# Antibody substitutions against an HTH hxlR-type protein

This site posed a problem of mixed chemistry. Its helices and strands placed lysines, arginines and glutamates beside aromatic and aliphatic side chains, so a binder had to cover nonpolar surface while finding partners for the polar groups it drew out of water. The target was an HTH hxlR-type domain-containing protein from Lactobacillaceae, and the binder was an antibody Fv.

Target: MTDVVRKDVLTKLANGDYNCEKEFTLSMFSGKYKLVILWELGHVSSMHFNELFRVIDGVTKKVLSNQLHELVSDKLVERESYEENNRELVIYRIAPIGKTLLPIIDSMYSWGRDRIQDYQIPSSFKLDVAKDLNHEAKS

Starting design: VH: QITLKESGPTLVKPTQTLTLTCTFSGFSLDTDLLIVSWIRQPPGKALEWLASIDSYDPKDNNPSLKSRLTVTKDTSKNQVVLTMTNMDPVDTATYYCARTGDFTDPRDGFHIWGQGTLVTVSS VL: DIQMTQSPSSLSTSVGDRVTITCRASQDISSLLAWYQQKPGKAPKLLIYAASNLGSGVASRFSGSGSGTDFTFTISSLQPEDVATYFCQQGDDDPLTFGQGTKLEIK

Predicted complex (target, then binder):
């Protein structure tokens, strides 16, 4: 048995608490900042905690720490410690299985962008990536 | 070299207010994303977390002591100050200031500690 | 509040022996557990963080394992300088809480 998800997710799977596999997939993103963390880590080689804290507007240190630990427990993010200049440093990087979620996240972004555009909904977002060159508008 | 040092009175009388200062060097709460915390240890007993403060000046206090604790900072002097009101003999302990690690998750614990200062509360 | 229970409360063994100390949390704290060493009259020193990560400059004979509620700290081969009190600390929820400690002595 591989330990590839949090215990509470394993319990829900065993108890039949999900209606389908889509709900299991959504549980991998459950958390206000998990999508943003996965997206940020998916586009760099690694980030320190304070770098993630700086780029995620409105997150508290406690919430960011909890979201990161859940992503590590779900094996979507890897945590590595190392020593540099007599300092102990910790980095986070997207895990190989976590990378497989990036196309799904891209599709969520594209769908949301197109929906907002189609209805001409006034919008602003906390992260420039949502308004970045990586999205397409429908005309 | 990163250092933290606690200073203040070593003897206080019951009901008095204790003020302790943590003076640090080698980092700044103004520009670094670090957490400094106050932790105490009664003689022969377990450590007890009291309060934390960081660059955004949110204050996390131990709920059991919340009405008695105030934590402030003076970033120009590299100091964090603990104020604890209505001292009682059970508050006799060594008081430490401690800091999280560089670039680490703040929930990883306290990587750097001051030497501590013993505060005795007696009449 | 999350209560941390250590076992044993004291331990006396010989140089070269394997030492094992356990820590149990009153609720699931995932891997948010640190281990400290404290020598008499000194401040605590962080040995292990996030249940299993070795602190900077800490000897490789120290290790930690576990997740959820049950955690283990191990010294693979006890050295004379390891005489100290060892305790765990959970970082999952406020108030941050510490175990009562395990006093380690050499026979």
């Amino acid at each position: 048995m591989t330990d590839v998800v949090r215990k509470d997710v394993l319990t829900k799977l065993a108890n039949g608490d999900y209606n389908c596999e889509k709900e299991f997939t959504l549980s991998m993103f459950s958390g206000k900042y998990k999508l943003v963390i996965l997206w940020e880590l998916g586009h760099v080689s690694s980030m320190h905690f304070n770098e993630l804290f700086r780029v995620i507007d409105g997150v508290t240190k406690k919430v960011l720490s909890n979201q990161l630990h859940e992503l590590v427990s779900d094996k979507l993010v890897e945590r590595e410690s190392y020593e540099e200049n007599n300092r102990e440093l910790v980095i986070y990087r997207i895990a190989p299985i976590g990378k497989t979620l990036l196309p799904i996240i891209d599709s969520m972004y594209s769908w949301g962008r197109d929906r907002i555009q189609d209805y001409q909904i006034p919008s602003s977002f906390k992260l420039d990536v949502a308004k970045d060159l990586n999205h397409e508008a429908k005309s | 070299q990163i250092t933290l040092k606690e200073s203040g009175p070593t003897l206080v009388k019951p009901t008095q207010t204790l003020t302790l200062t943590c003076t640090f060097s080698g980092f700044s709460l103004d520009t670094d994303l670090l957490i400094v915390s106050w932790i105490r240890q009664p003689p022969g007993k377990a450590l007890e977390w009291l309060a934390s403060i960081d660059s955004y000046d949110p204050k996390d206090n131990n709920p059991s002591l919340k009405s008695r604790l105030t934590v402030t900072k003076d970033t120009s002097k590299n100091q964090v100050v603990l104020t604890m009101t209505n001292m009682d003999p059970v508050d006799t302990a060594t008081y430490y200031c401690a800091r999280t690690g560089d670039f680490t998750d703040p929930r990883d614990g306290f990587h750097i500690w001051g030497q501590g200062t013993l505060v005795t509360v007696s009449s | 509040d999350i209560q941390m229970t250590q076992s044993p409360s004291s331990l006396s063994t010989s140089v070269g022996d394997r030492v094992t100390i356990t820590c149990r949390a009153s609720q699931d704290i995932s891997s948010l557990l640190a281990w400290y060493q404290q020598k008499p009259g000194k401040a605590p020193k962080l040995l292990i963080y996030a249940a299993s990560n070795l602190g900077s400059g800490v000897a490789s004979r120290f290790s930690g394992s576990g997740s959820g509620t049950d955690f283990t700290f191990t010294i693979s081969s006890l050295q004379p300088e390891d005489v100290a009190t060892y305790f765990c600390q959970q970082g999952d929820d406020d108030p941050l809480t510490f175990g009562q400690g395990t006093k380690l002595e050499i026979k």

All structures and outcomes here were computed, and none was measured in an assay. Residues are numbered sequentially along each chain, not by an antibody convention. Each variant was compared with the template, the best design so far, and its substitution was carried forward only if predicted affinity increased.

## 1. Heavy-chain F103Q

Heavy-chain F103Q, in CDR-H3, decreased predicted affinity. The phenylalanine had rested against target H48, N50 and L89, whereas the glutamine could not be placed reliably. A flexible amide was probably a poor replacement for the broad nonpolar face of a ring.

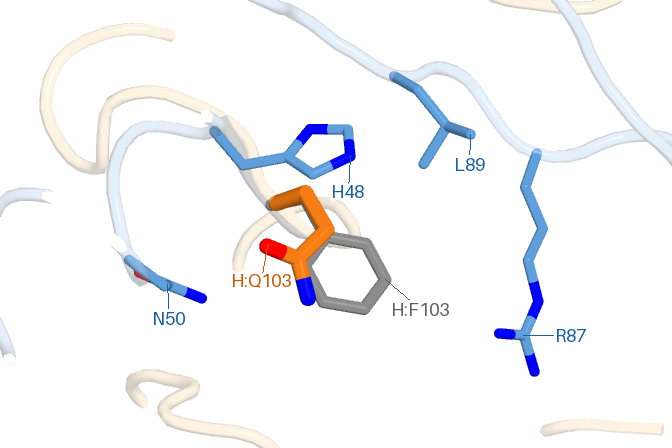
Heavy-chain F103Q, with the old side chain in gray, the new one in orange, and target H48, N50, R87 and L89 in blue. Dashes in these pictures mark polar contacts in a single prediction; the text counts only contacts that most of the models share.

## 2. Heavy-chain D105L

Predicted affinity decreased with heavy-chain D105L, also in CDR-H3. The aspartate had lain against target F49 and hydrogen-bonded to target S65 and Y92. The variant's geometry was uncertain, but a leucine side chain cannot form hydrogen bonds, which may explain the loss.

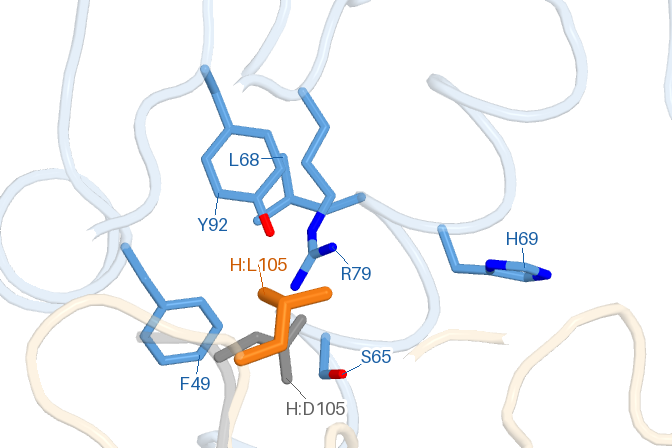
Heavy-chain D105L among target F49, S65, H69, R79 and Y92.

## 3. Light-chain S56T

In CDR-L2, light-chain S56T decreased predicted affinity. The serine had hydrogen-bonded to target E83 and engaged target E88 through packing and a backbone hydrogen bond. No dependable structure emerged for the variant. Since threonine keeps the hydroxyl, its extra methyl group may have crowded this arrangement.

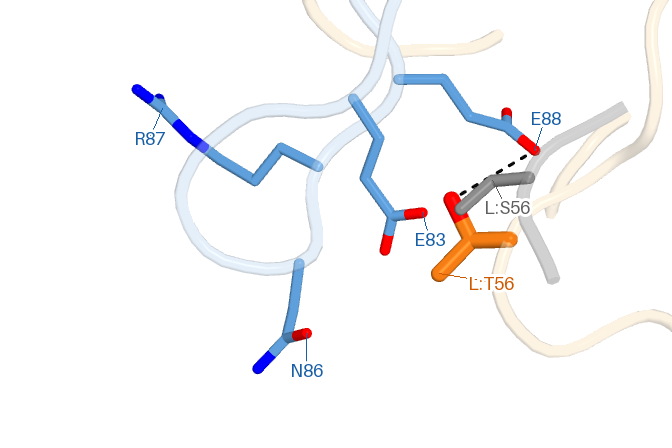
Light-chain S56T beside target E83, N86, R87 and E88.

## 4. Light-chain N53S

Light-chain N53S, in CDR-L2, increased predicted affinity and entered the template. Both side chains hydrogen-bonded to target S81, and the new contacts arose elsewhere: heavy-chain L33 met target K61, heavy-chain R107 hydrogen-bonded to target N66, and light-chain S56 touched target N86. The shorter side chain may have let the antibody settle differently while preserving the local bond.

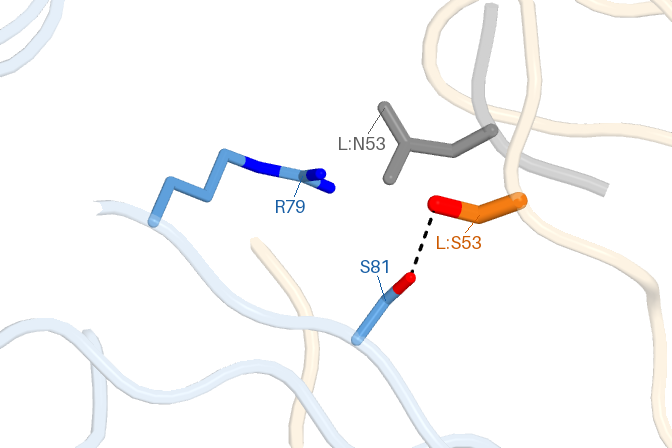
Light-chain N53S near target R79 and S81.

## 5. Light-chain L54V

Predicted affinity decreased sharply with light-chain L54V. This CDR-L2 leucine had only grazed target E88, and the valine's placement was unresolved, so the contacts did not explain the result. Leucine may have supported the shape of the loop.

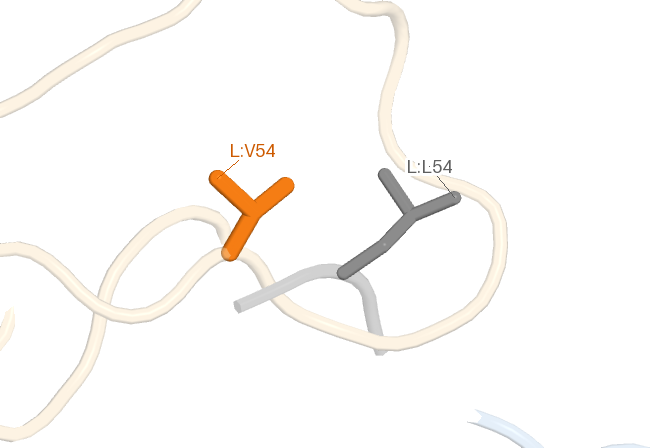
Light-chain L54V, with no target residue close enough to be drawn.

## 6. Light-chain D93Y

Light-chain D93Y, in CDR-L3, produced a large decrease in predicted affinity. The aspartate had formed a salt bridge with target K62. The variant gave no trustworthy structure, but neutral tyrosine could not have preserved that charge pairing, a likely source of the penalty.

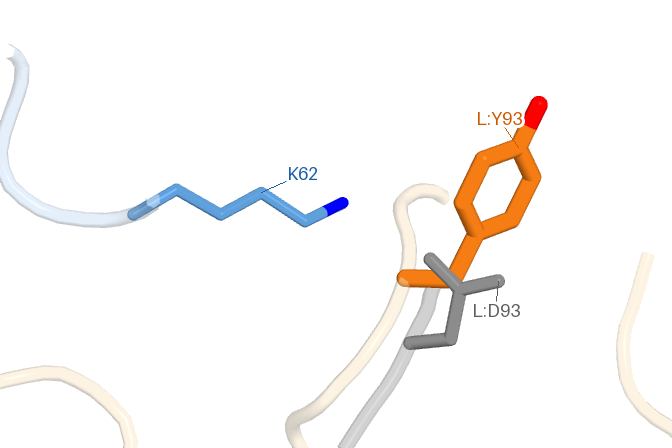
Light-chain D93Y with target K62.

## 7. Light-chain L54F

Light-chain L54F decreased predicted affinity steeply. The leucine's marginal contact with target E88 again offered little explanation, and the phenylalanine could not be positioned with confidence. With smaller and larger nonpolar replacements both disfavored, leucine's particular shape seemed to matter.

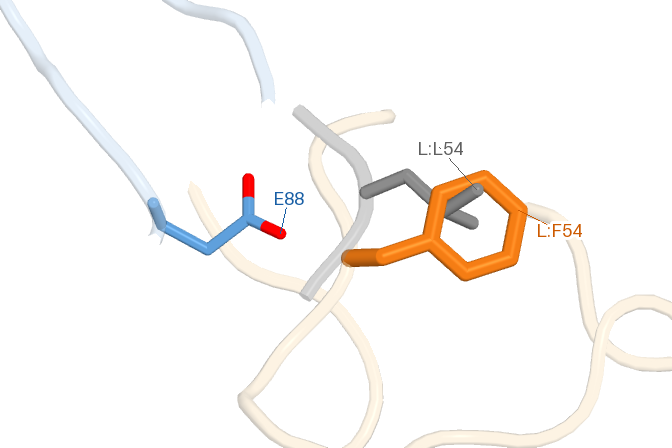
Light-chain L54F near target E88.

## 8. Heavy-chain D105G

A large decrease in predicted affinity followed heavy-chain D105G. In this template, the aspartate had contacted target F49 and hydrogen-bonded to target S65. Glycine removed the side chain and left the modelled complex uncertain. Together with the leucine variant, this suggested a need for a polar partner for target S65; glycine may also have loosened the loop.

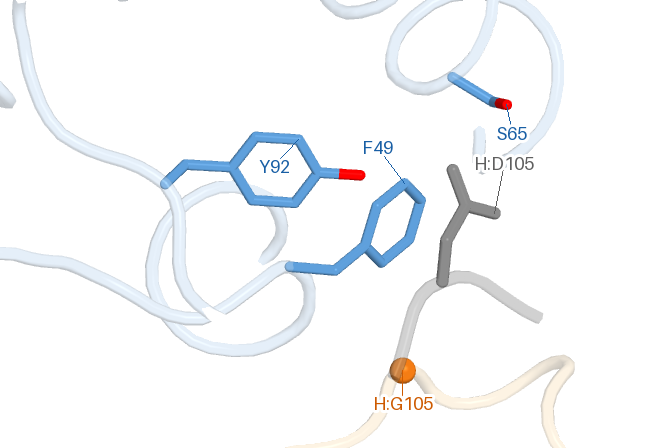
Heavy-chain D105G beside target F49, S65 and Y92.

## 9. Light-chain Y49L

The framework substitution light-chain Y49L greatly decreased predicted affinity. Although outside the CDRs, the tyrosine had leaned on target E88 and V90. Leucine's contacts could not be established, but its shorter side chain probably could not cover the same stretch of strand.

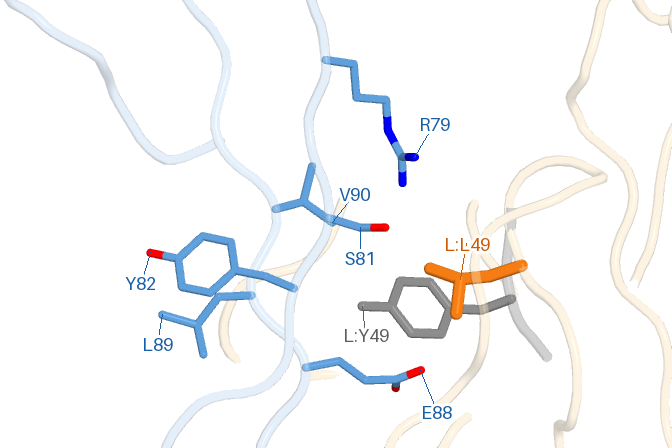
Light-chain Y49L with target R79, S81, Y82, E88, L89 and V90.

## 10. Heavy-chain L33E

With heavy-chain L33E, in CDR-H1, predicted affinity decreased markedly. The leucine had nestled among target F49, N50, F53 and K61, and no reliable arrangement was found for glutamate. Burying a carboxylate against aromatic rings plausibly cost more than the nearby lysine could repay.

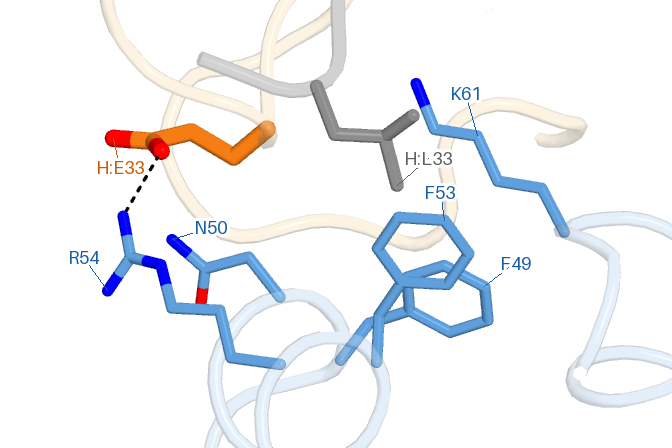
Heavy-chain L33E among target F49, N50, F53, R54 and K61.

## 11. Light-chain S53L

Light-chain S53L strongly decreased predicted affinity. It removed the hydroxyl that had hydrogen-bonded to target S81. That loss may have mattered in this template, but the variant's structure was too uncertain to account for the size of the effect.

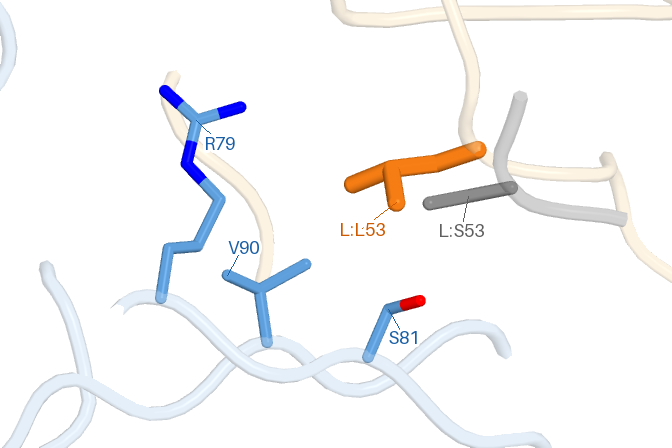
Light-chain S53L near target R79, S81 and V90.

## 12. Heavy-chain Y56M

Predicted affinity decreased with heavy-chain Y56M, in CDR-H2. The tyrosine had sat against target F53, while methionine's position remained unclear. A flexible chain may have matched that aromatic surface less well than a rigid ring.

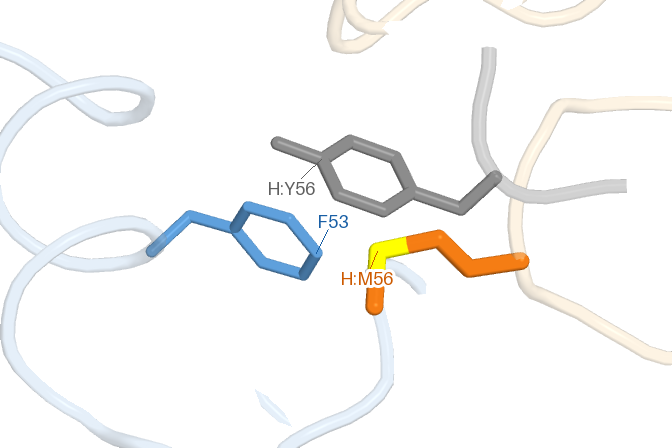
Heavy-chain Y56M beside target F53.

## 13. Light-chain D92Y

Light-chain D92Y, in CDR-L3, greatly increased predicted affinity, and the variant became the template. The aspartate had lacked a consistent target partner, whereas tyrosine lay against target N66. Heavy-chain D105 gained packing with target S65, and both it and heavy-chain D108 gained hydrogen bonds to target H69.

In exchange, heavy-chain L33 lost contact with target F49, and heavy-chain R107 lost its hydrogen bonds to target S65 and N66. The added ring surface and rearranged polar network apparently outweighed these losses.

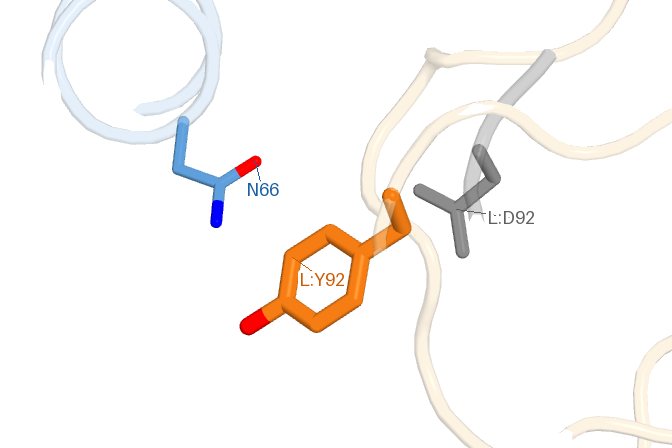
Light-chain D92Y with target N66.

## 14. Heavy-chain P58D

Predicted affinity increased with heavy-chain P58D, in CDR-H2, and the substitution was kept. Proline had made no lasting target contact, but aspartate formed a salt bridge with target K61. Heavy-chain L33 also regained contact with target F49 and added a backbone hydrogen bond to target N50. Charge pairing was the likeliest benefit, though removing proline may also have relaxed the loop.

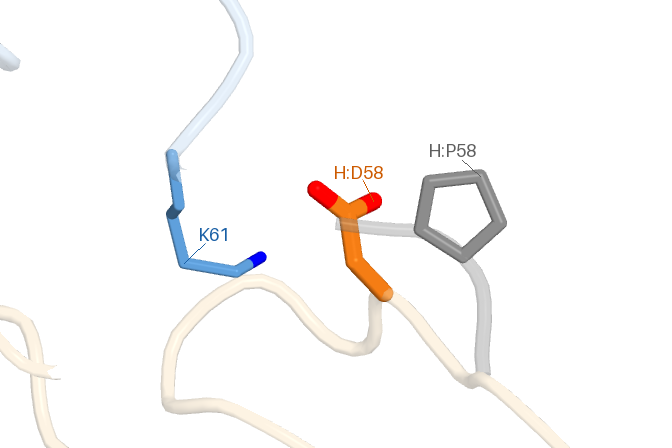
Heavy-chain P58D beside target K61.

## 15. Heavy-chain T104P

In CDR-H3, heavy-chain T104P decreased predicted affinity. Both residues pressed against target E88 and V90, so the contacts did not explain the difference. Proline restricts the backbone and lacks an amide hydrogen, either of which might have suited this loop poorly.

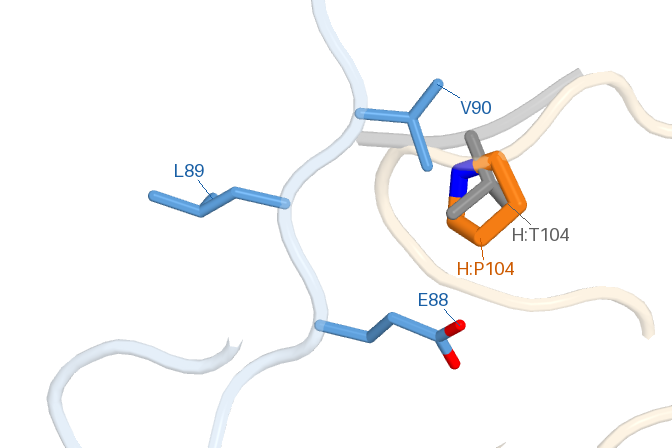
Heavy-chain T104P with target E88, L89 and V90.

## 16. Light-chain S53L

Light-chain S53L, repeated on the updated template, left predicted affinity essentially unchanged, so serine stayed. Its hydrogen bonds to target R79 and S81 gave way to leucine packing against the same residues. Light-chain S67 gained a backbone hydrogen bond to target K7, while light-chain G57 lost one to target E83 and heavy-chain D108 lost its salt bridge with target R79.

These changes seemed to cancel. The contrast with variant 11 showed how much a substitution's predicted effect could depend on the rest of the design.

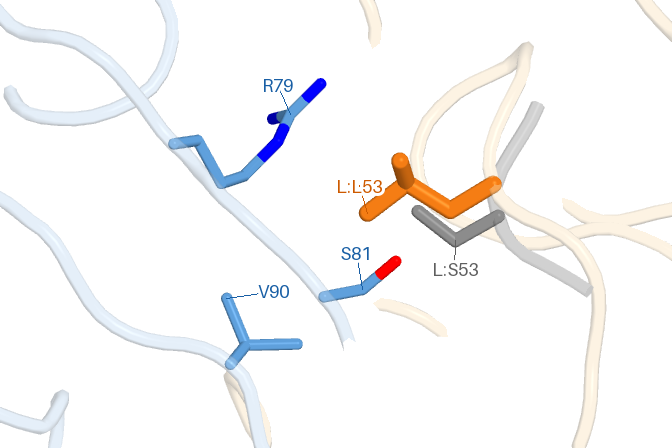
Light-chain S53L beside target R79, S81 and V90.

## 17. Light-chain L32Y

Light-chain L32Y, in CDR-L1, decreased predicted affinity. Leucine had fitted against target N66 and H69, whereas tyrosine only brushed target S65 and H69. Hydrogen bonds appeared from heavy-chain R107 to target S65 and N66, and from light-chain S30 to target H69.

However, heavy-chain D105 and R107 lost packing with target S65 and K62, respectively, and heavy-chain D108 lost its hydrogen bond to target H69. The new bonds apparently did not compensate for a poorer fit.

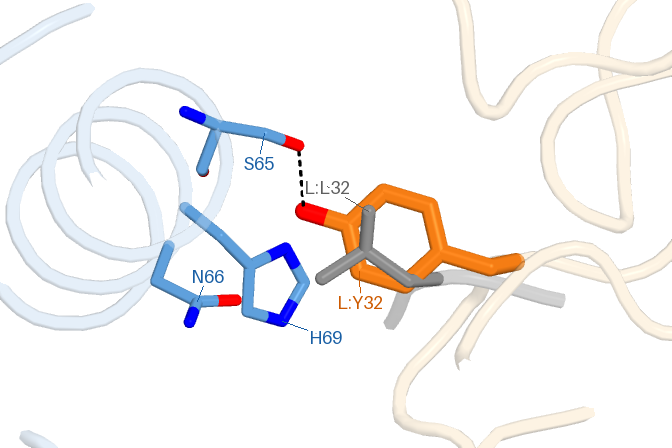
Light-chain L32Y near target S65, N66 and H69.

## The resulting design

The best design was variant 14, which carried light-chain N53S+D92Y and heavy-chain P58D. Its predicted affinity was far higher than that of the start, and its interface was modelled with confidence.

Final design: VH: QITLKESGPTLVKPTQTLTLTCTFSGFSLDTDLLIVSWIRQPPGKALEWLASIDSYDDKDNNPSLKSRLTVTKDTSKNQVVLTMTNMDPVDTATYYCARTGDFTDPRDGFHIWGQGTLVTVSS VL: DIQMTQSPSSLSTSVGDRVTITCRASQDISSLLAWYQQKPGKAPKLLIYAASSLGSGVASRFSGSGSGTDFTFTISSLQPEDVATYFCQQGYDDPLTFGQGTKLEIK

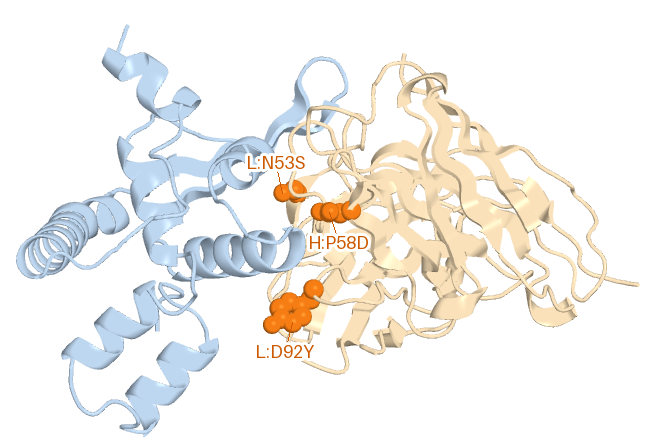
The whole final complex, with the target in pale blue, the binder in pale orange, and side chains that differ from the start as orange spheres.

## What this target wants from a binder

The predictions favored aspartates facing the target's basic residues. Heavy-chain D54 and D58 paired with target K61, and light-chain D93 with target K62. Heavy-chain D32, D102 and D108 paired with target R54, R87 and R79, respectively. Of these positions, only heavy-chain 58 and light-chain 93 were varied.

For packing, the predictions favored aromatic rings at heavy-chain 56 and 103 and light-chain 49 and 92, with leucine at heavy-chain 33 and light-chain 32. Compact hydrogen-bonding residues were preferred elsewhere: aspartate at heavy-chain 105 and serine at light-chain 53 and 56, although light-chain 53 tolerated leucine in the later template.

The predictions argued against placing charge beside target F49 and F53 at heavy-chain 33, stripping the partners from target K62 or S65, adding bulk at light-chain 32 or 56, and putting proline at heavy-chain 104. They also favored keeping light-chain L54, even though it scarcely reached the target.